User: The target is the hemin receptor from a Rhodospirillaceae bacterium: MNEKPIVPDGVGPHELRELDLMLAGEKPLAMFVDEDPGNFIIPEADFDPHVQAGTFIKGEAVYRKPDVSYAPRHVYFALPSEGWRIDAMHAINEAICTGRRKATDEDEREIGRLLGYSRAQVQAFLDWRNQLQP

The starting nanobody, numbered sequentially like the target, is: EVQLVESGGGLVQPGGSLRLSCAASGFTFSFFDMSWVRQAPGKGLEWVSYISSGDDNTNYADSVKGRFTISRDNSKNTLYLQMNSLRAEDTASYYCARLPTIYNIKFVWGQGTLVTVSS

This is the structural model for those sequences.
């Protein structure tokens, strides 16, 4: 593969910085996705001590469809005053992951907003994403 | 580790068929839109086909429309490309691509599987 897509400026500025930004109080919510039973390496172990210390709150959910042997496991970390973001994110992900409705661009915008991205950062991502197809 | 592994490539005569598979691991497959991308020898990338995470929206390059069908099985973490009526110009390395999301911007490509269409 001779050409890699270049990630534009303004796209994904929190990627790989979620813990540092949350400890600084600059990011309200982080979300990571594993499977049930556990299968992936996600940074949960780096966040858990901060939950025990009371610095973050934690949510987690497994979204199982009928007739599927695996299910995604979502882990949410939020600043203590931002727990409503966990509830909002859970509602979106539950509906999509259990098949009650299909994901839309509006869901992507709301997910980005809940994670603490600006409107401009969300738009930059969507513009880039639309270039990665026929 | 996020991994995409393509298979099913090979040597086939013009007019023949092949089915490519892409096995995904290290991420929740059902959350990501996916594409097939190909590169003919000495040429640039061509975006061949796209399928949404919900399996309800597909798109094809004009060069393959009517001959190729993208599909996915989210329960098996597998993406497919059914290639019919193959032509010499379809000769290329075919790559499975995981498209980014707002919460996971890394663009991921497989190692590729070679399709050679020759008599």
């Amino acid at each position: 593969m001779n050409e890699k897509p270049i990630v534009p400026d303004g796209v994904g500025p929190h990627e790989l910085r979620e813990l540092d930004l949350m400890l600084a109080g600059e990011k309200p919510l982080a979300m990571f996705v594993d499977e049930d039973p556990g299968n992936f390496i996600i940074p949960e172990a780096d966040f858990d001590p901060h939950v025990q210390a009371g610095t973050f709150i934690k949510g987690e959910a497994v979204y199982r469809k009928p007739d599927v042997s695996y299910a995604p496991r979502h882990v949410y970390f939020a600043l203590p005053s931002e727990g409503w973001r966990i509830d909002a994110m859970h509602a979106i992900n539950e509906a999509i992951c259990t098949g009650r409705r299909k994901a839309t661009d509006e869901d992507e915008r709301e997910i980005g907003r809940l994670l603490g991205y600006s409107r401009a950062q969300v738009q930059a991502f969507l513009d880039w994403r639309n270039q990665l197809q026929p | 580790e996020v991994q995409l592994v393509e298979s099913g490539g090979g040597l086939v005569q013009p007019g023949g068929s092949l089915r490519l598979s892409c096995a995904a691991s290290g991420f929740t497959f059902s959350f990501f839109d996916m594409s097939w991308v190909r590169q003919a020898p000495g040429k640039g990338l061509e975006w061949v086909s796209y399928i949404s995470s919900g399996d309800d929206n597909t798109n094809y390059a004009d060069s393959v429309k009517g001959r190729f069908t993208i599909s996915r099985d989210n329960s098996k973490n597998t993406l497919y490309l059914q290639m019919n009526s193959l032509r010499a110009e379809d000769t290329a390395s075919y790559y499975c691509a995981r498209l980014p999301t707002i919460y996971n911007i890394k663009f991921v490509w497989g190692q590729g599987t070679l399709v050679t269409v020759s008599s």

Reply: All structures and binding effects here are predictions, so experiments could show something different.

User: Would Ser35→Asp + Gly54→Arg + Leu99→Ala + Ile105→Phe be a gain or a loss for binding?

Reply: A large predicted loss. In the starting binder, Ser35 and Leu99 contact target Leu132, while Ile105 in CDR3 rests against target Val11, Gly12 and Glu15. Gly54 has no steady partner. The mutant cannot be placed reliably on the target, and no single edit can be blamed.

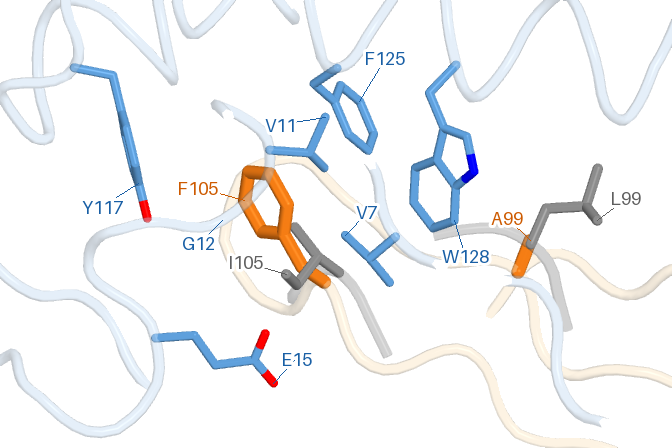
Ile105→Phe and Leu99→Ala near target Val11, Glu15 and Phe125, with old side chains gray, new ones orange and target residues blue. Throughout, dashed lines are the polar contacts of just the one model drawn; a bond that most other predictions lack is treated as absent in the text.

User: How does Tyr103→Ala compare with the current lead?

Reply: It probably outperforms the lead, and is carried forward. This CDR3 tyrosine lies against target Met31, whereas alanine only grazes target Glu15, Met31 and Leu115. The ring may cost more to accommodate than its contact repays.

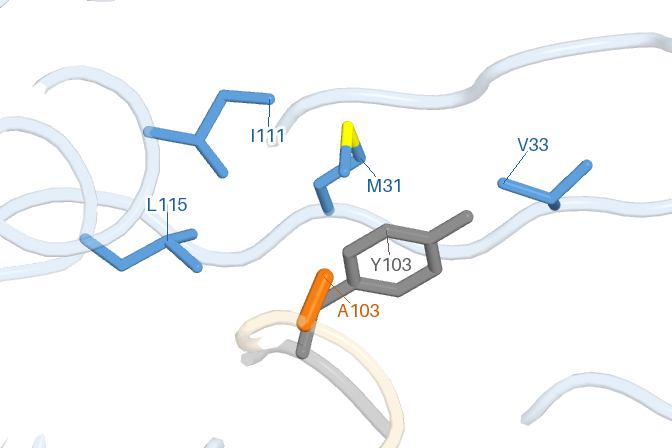
Tyr103→Ala beside target Met31 and Leu115.

User: Quick check on Phe107→Trp: gain, loss or wash?

Reply: Loss, predicted to be large. The bigger CDR3 ring keeps target Pro5 and Leu132 and adds Trp128. However, binder Ser35 loses its hydrogen bond to the Leu132 backbone, and binder Pro100 loses its packing there, suggesting that the bulk disturbs its neighbors.

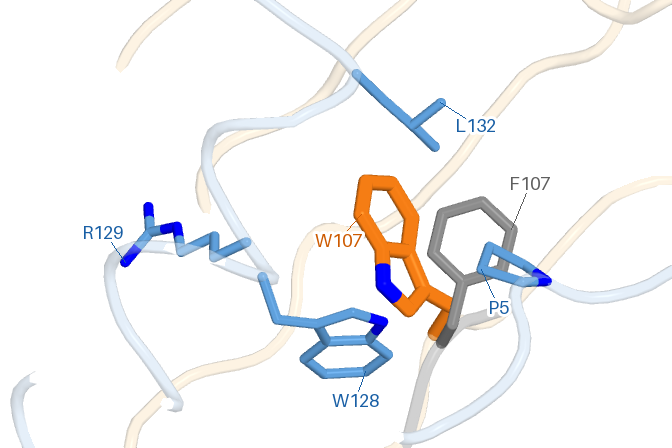
Phe107→Trp among target Pro5, Trp128 and Leu132.

User: Does the Thr28→Pro mutant gain or lose affinity?

Reply: It gains predicted affinity and becomes the current lead. This CDR1 position trades target Pro72 for Val33, Asp34, Glu35 and Phe40. Proline restricts the backbone, which may hold the loop in a shape that suits this surface.

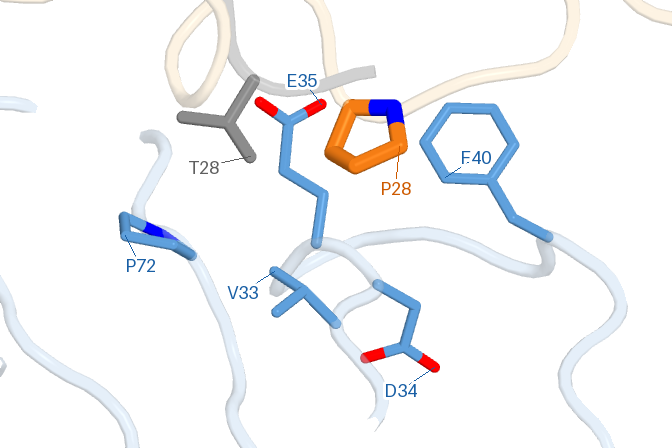
Thr28→Pro with target Val33, Asp34, Glu35, Phe40 and Pro72.

User: Is binding diminished by Asn104→Asp?

Reply: No, predicted binding is about the same, and the lead keeps Asn104. The asparagine only brushes target Glu15. Aspartate puts a like charge nearby, apparently at little cost in such a loosely engaged position.

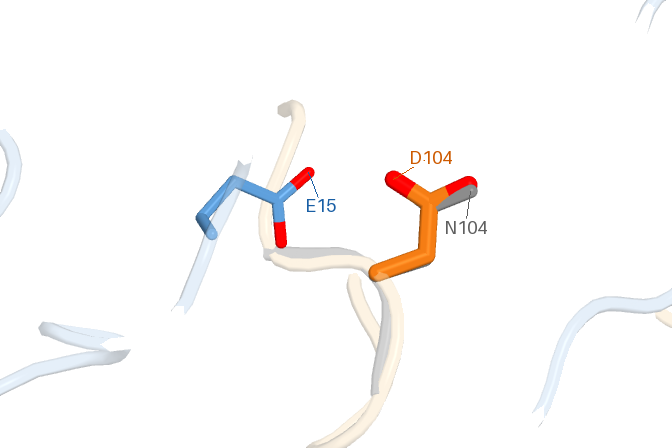
Asn104→Asp near target Glu15.

User: Would Phe32→Tyr + Asp33→Ala + Ala103→Glu + Ile105→Leu be a gain or a loss?

Reply: A large computed loss. Binder position 33 gives up its salt bridge to target Arg129, and binder Pro100 loses its backbone hydrogen bond to that arginine. Glu103 meets target Met31, Leu105 keeps most of isoleucine's contacts, and position 32 has no steady partner either way. This mutant cannot separate their effects.

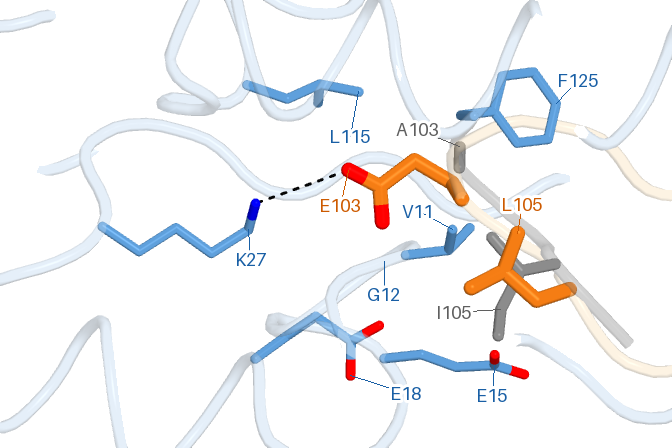
Ile105→Leu and Ala103→Glu near target Glu15, Leu115 and Phe125.

User: Evaluate Ser30→Ala + Phe31→Met + Ser53→Ala + Ile105→Leu against the current lead.

Reply: It probably outperforms the lead, and all four edits are kept. Binder Met31 lies against Ile96 and Cys97 on a target helix, where phenylalanine touched Val33, Cys97 and His74. Ala30 leaves target Tyr70, and both new alanines make only glancing contacts. Leu105 retains target Gly12, Glu15 and Phe125 but loses Val7, Val11 and the backbone hydrogen bond to Glu15. Flexible methionine may suit the nonpolar helix patch, though the credit belongs to the set.

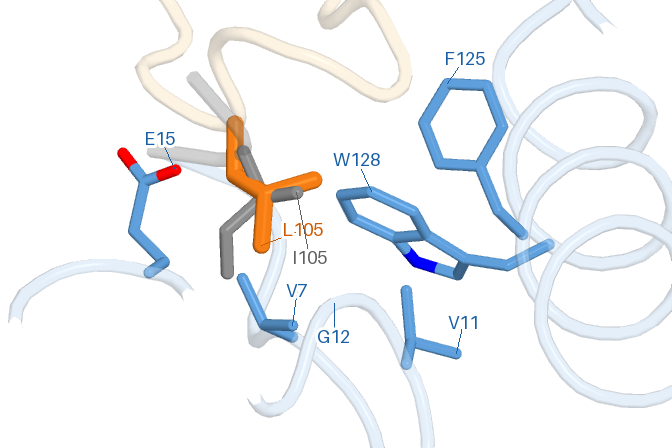
Ile105→Leu with target Val7, Val11, Gly12, Glu15 and Phe125.

User: Ile102→Val: gain, loss or wash?

Reply: Loss, and a large one in the prediction. At this CDR3 position, both residues nestle among target Glu108, Ile111, Gly112, Tyr117 and Phe125, with a backbone hydrogen bond to Glu108. Those unchanged partners do not explain the drop. Valine, one carbon smaller, may underfill the pocket, and binder Asn59 also loses its hydrogen bond to target Gln133.

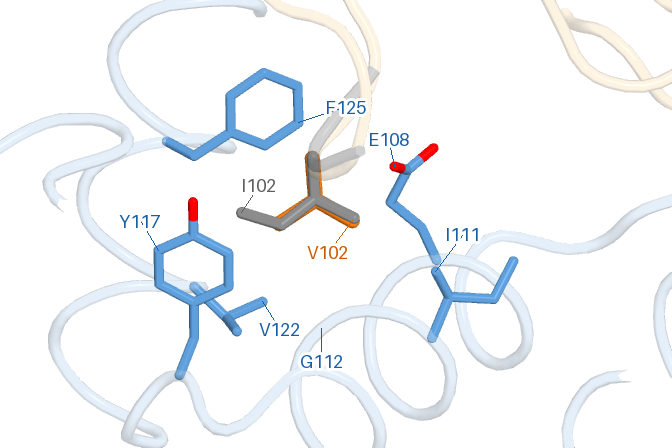
Ile102→Val among target Glu108, Ile111, Tyr117 and Phe125.

User: Does Phe27→Arg + Tyr50→His + Ile102→Leu + Leu105→Ile gain or lose affinity?

Reply: It is expected to lose a great deal. The binder shifts, and Leu102 loses target Gly112, Tyr117 and the hydrogen bond to Glu108. Arg27 exchanges a backbone hydrogen bond to target Tyr70 for contact with Phe40, His50 stays on target Gln133, and Ile105 regains target Val7. Leucine's different branching may fit the pocket poorly, but that edit is not isolated.

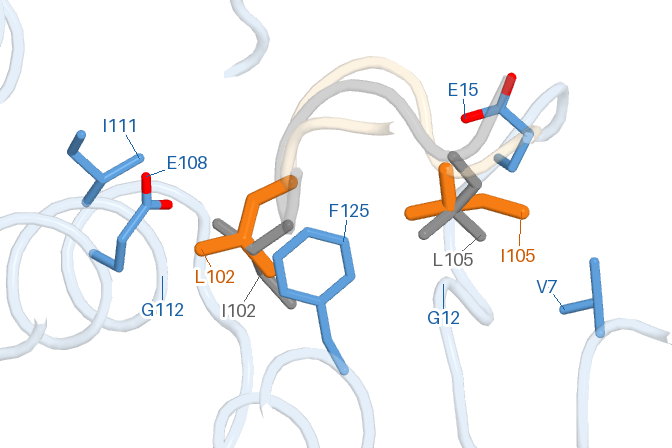
Ile102→Leu and Leu105→Ile near target Glu15, Glu108, Ile111 and Phe125.

User: Is binding diminished by Asp33→Ala alone?

Reply: No, modelled binding is essentially unchanged, and Asp33 stays. Alanine removes the salt bridge to target Arg129 and adds nothing, so that bridge looks dispensable here. It is therefore unlikely to explain by itself the earlier loss involving this edit, although the lead has since changed.

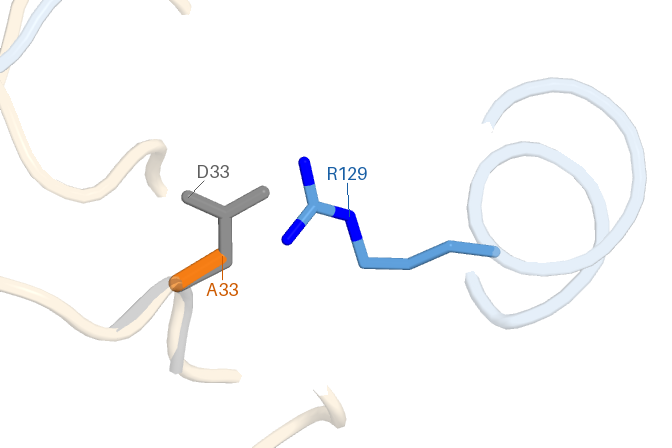
Asp33→Ala beside target Arg129.

User: Would Asn59→Glu + Ala103→Thr + Asn104→Phe + Leu105→Gly be a gain or a loss?

Reply: A large predicted loss. Gly105 makes a backbone hydrogen bond to target Glu15 but gives up leucine's packing, and Glu59 loses the hydrogen bond to target Gln133. Thr103 meets target Leu115, Phe104 only skims Glu15, and the binder moves. Losing the side chain at 105 is one plausible contributor.

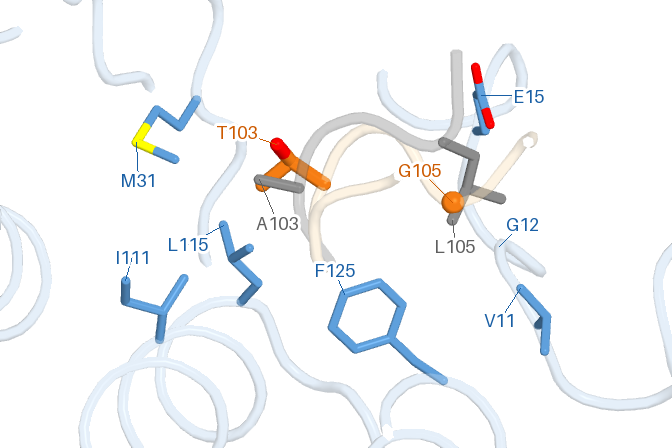
Leu105→Gly and Ala103→Thr near target Glu15, Leu115 and Phe125.

User: How does Gly54→Leu compare with the current lead?

Reply: It probably underperforms the lead. This CDR2 glycine hardly reaches the target, while leucine settles on target Ile96. Binder Met31 loses that same partner, so the new side chain may displace an existing contact.

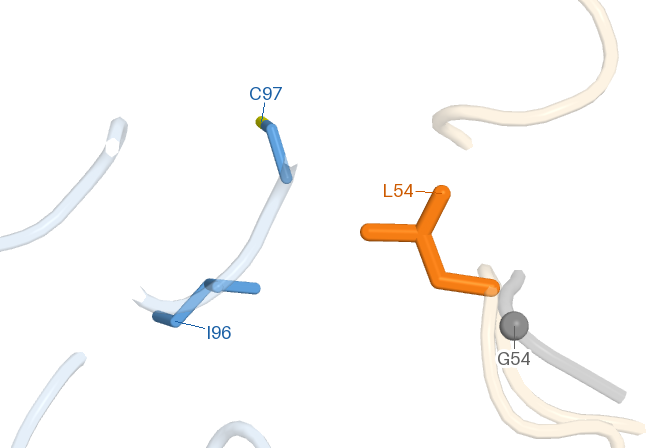
Gly54→Leu by target Ile96 and Cys97, with the old binder overlaid on the new pose.

User: Gly26→Ile + Phe27→Leu + Tyr50→Met + Leu99→Phe: gain, loss or wash?

Reply: Loss, computed to be large. Phe99 presses on target Leu132 and Gln133, where leucine made little contact, while binder Trp47 loses both. Met50 stays on Gln133, Leu27 swaps the bond to target Tyr70 for contact with Glu35, and position 26 remains marginal. Crowding near Trp47 is a possible cause, unproven among four edits.

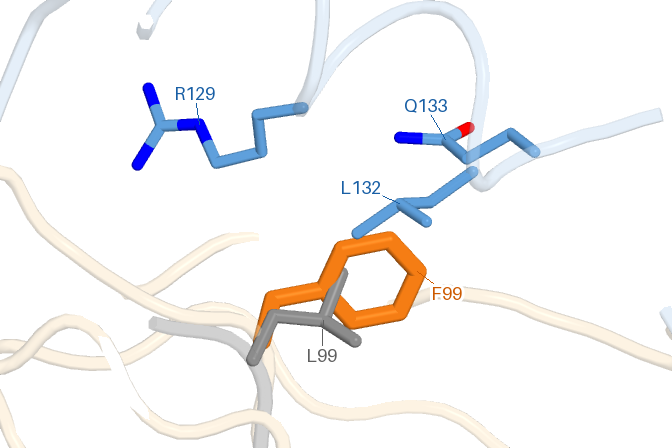
Leu99→Phe with target Arg129, Leu132 and Gln133.

User: Does Tyr50→Thr gain or lose affinity?

Reply: Predicted affinity falls sharply. Threonine keeps this CDR2 position against target Gln133 and even adds a hydrogen bond. Yet binder Asn59 loses its own bond to Gln133, and binder Trp47 loses target Leu132. The tyrosine ring may support the arrangement around the target's tail.

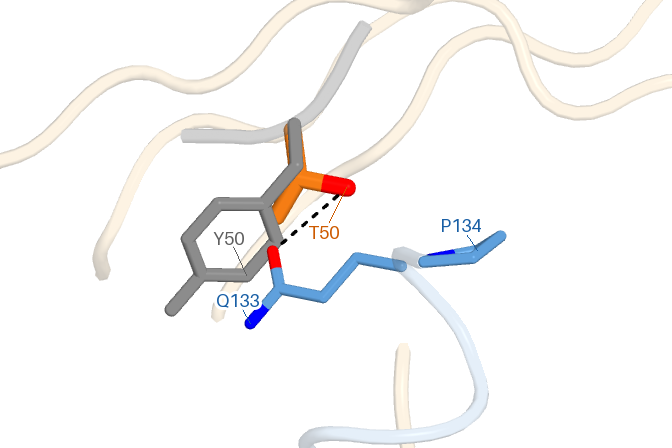
Tyr50→Thr beside target Gln133 and Pro134.

User: Is binding diminished by Leu105→Tyr?

Reply: Yes, greatly, according to the prediction. Tyrosine keeps target Glu15 and Phe125 but trades Gly12 for Val7 and Pro13. Farther away, binder Pro28 leaves target Val33 and Pro72, suggesting that accommodating the ring unsettles other contacts.

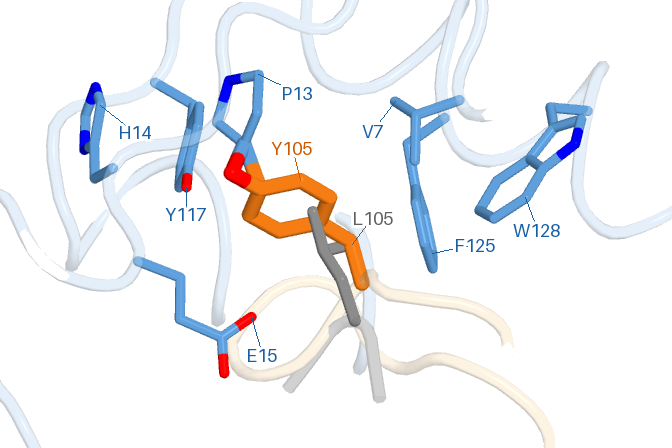
Leu105→Tyr among target Val7, Pro13, Glu15 and Phe125.

User: Would Phe27→Trp + Pro28→Tyr + Gly54→Met + Thr101→Arg be a gain or a loss?

Reply: A large predicted loss. Tyr28 spreads beyond proline's partners to target Glu35, Tyr70 and Ala71. At two previously marginal positions, Arg101 forms a salt bridge with target Glu108 and Met54 reaches target Ile96. However, Trp27 loses the backbone bond to Tyr70, and binder Met31 again loses Ile96. The added bulk may disrupt more than it supplies, though individual effects are unresolved.

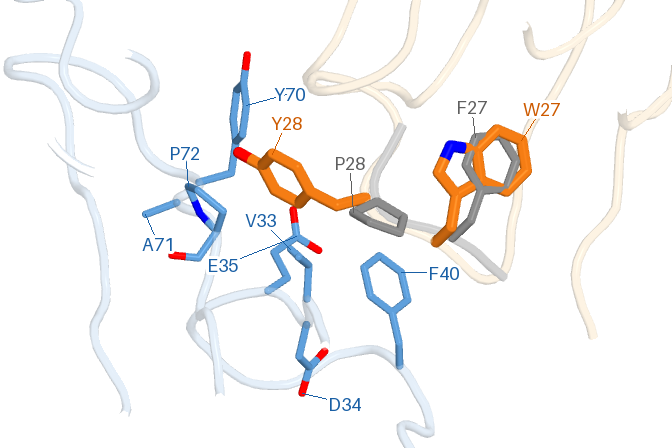
Pro28→Tyr and Phe27→Trp near target Glu35, Phe40, Tyr70 and Pro72, with the old binder overlaid on the new pose.

User: Which design comes out best overall?

Reply: The one carrying Thr28→Pro + Ser30→Ala + Phe31→Met + Ser53→Ala + Tyr103→Ala + Ile105→Leu. It has a confidently modelled interface and is predicted to bind far better than the start: EVQLVESGGGLVQPGGSLRLSCAASGFPFAMFDMSWVRQAPGKGLEWVSYISAGDDNTNYADSVKGRFTISRDNSKNTLYLQMNSLRAEDTASYYCARLPTIANLKFVWGQGTLVTVSS

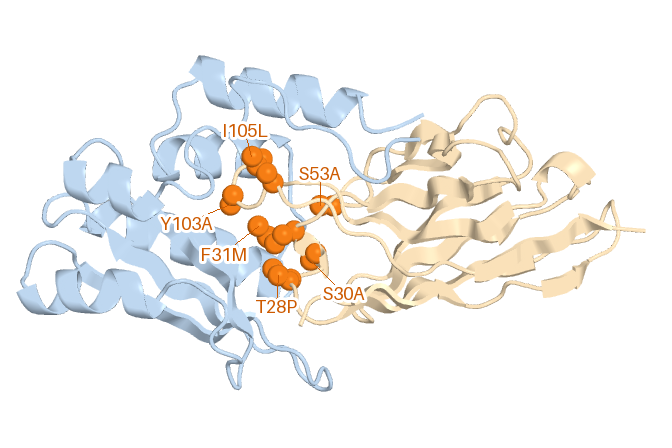
The final complex, with the target pale blue, the binder pale orange and side chains that differ from the start as orange spheres.

User: What does this target want from a binder?

Reply: The predictions favor a closely fitted, nonpolar CDR3 around target Phe125: Pro100, isoleucine in the pocket at 102, and a medium aliphatic side chain such as leucine at 105. They prefer alanine to tyrosine at 103 and phenylalanine to tryptophan at 107.

In CDR1 they favor Pro28 and, as part of a combined change, Met31 against target Ile96 and Cys97. Binder Trp47, Tyr50 and Asn59 hold the target's Leu132–Pro134 tail through aromatic packing and a hydrogen bond, while the binder's Asp33 salt bridge appears optional.

They argue against shrinking binder Ile102 or Tyr50, and against adding bulk at 54, 105 or 107, where new contacts tend to come at the expense of existing ones.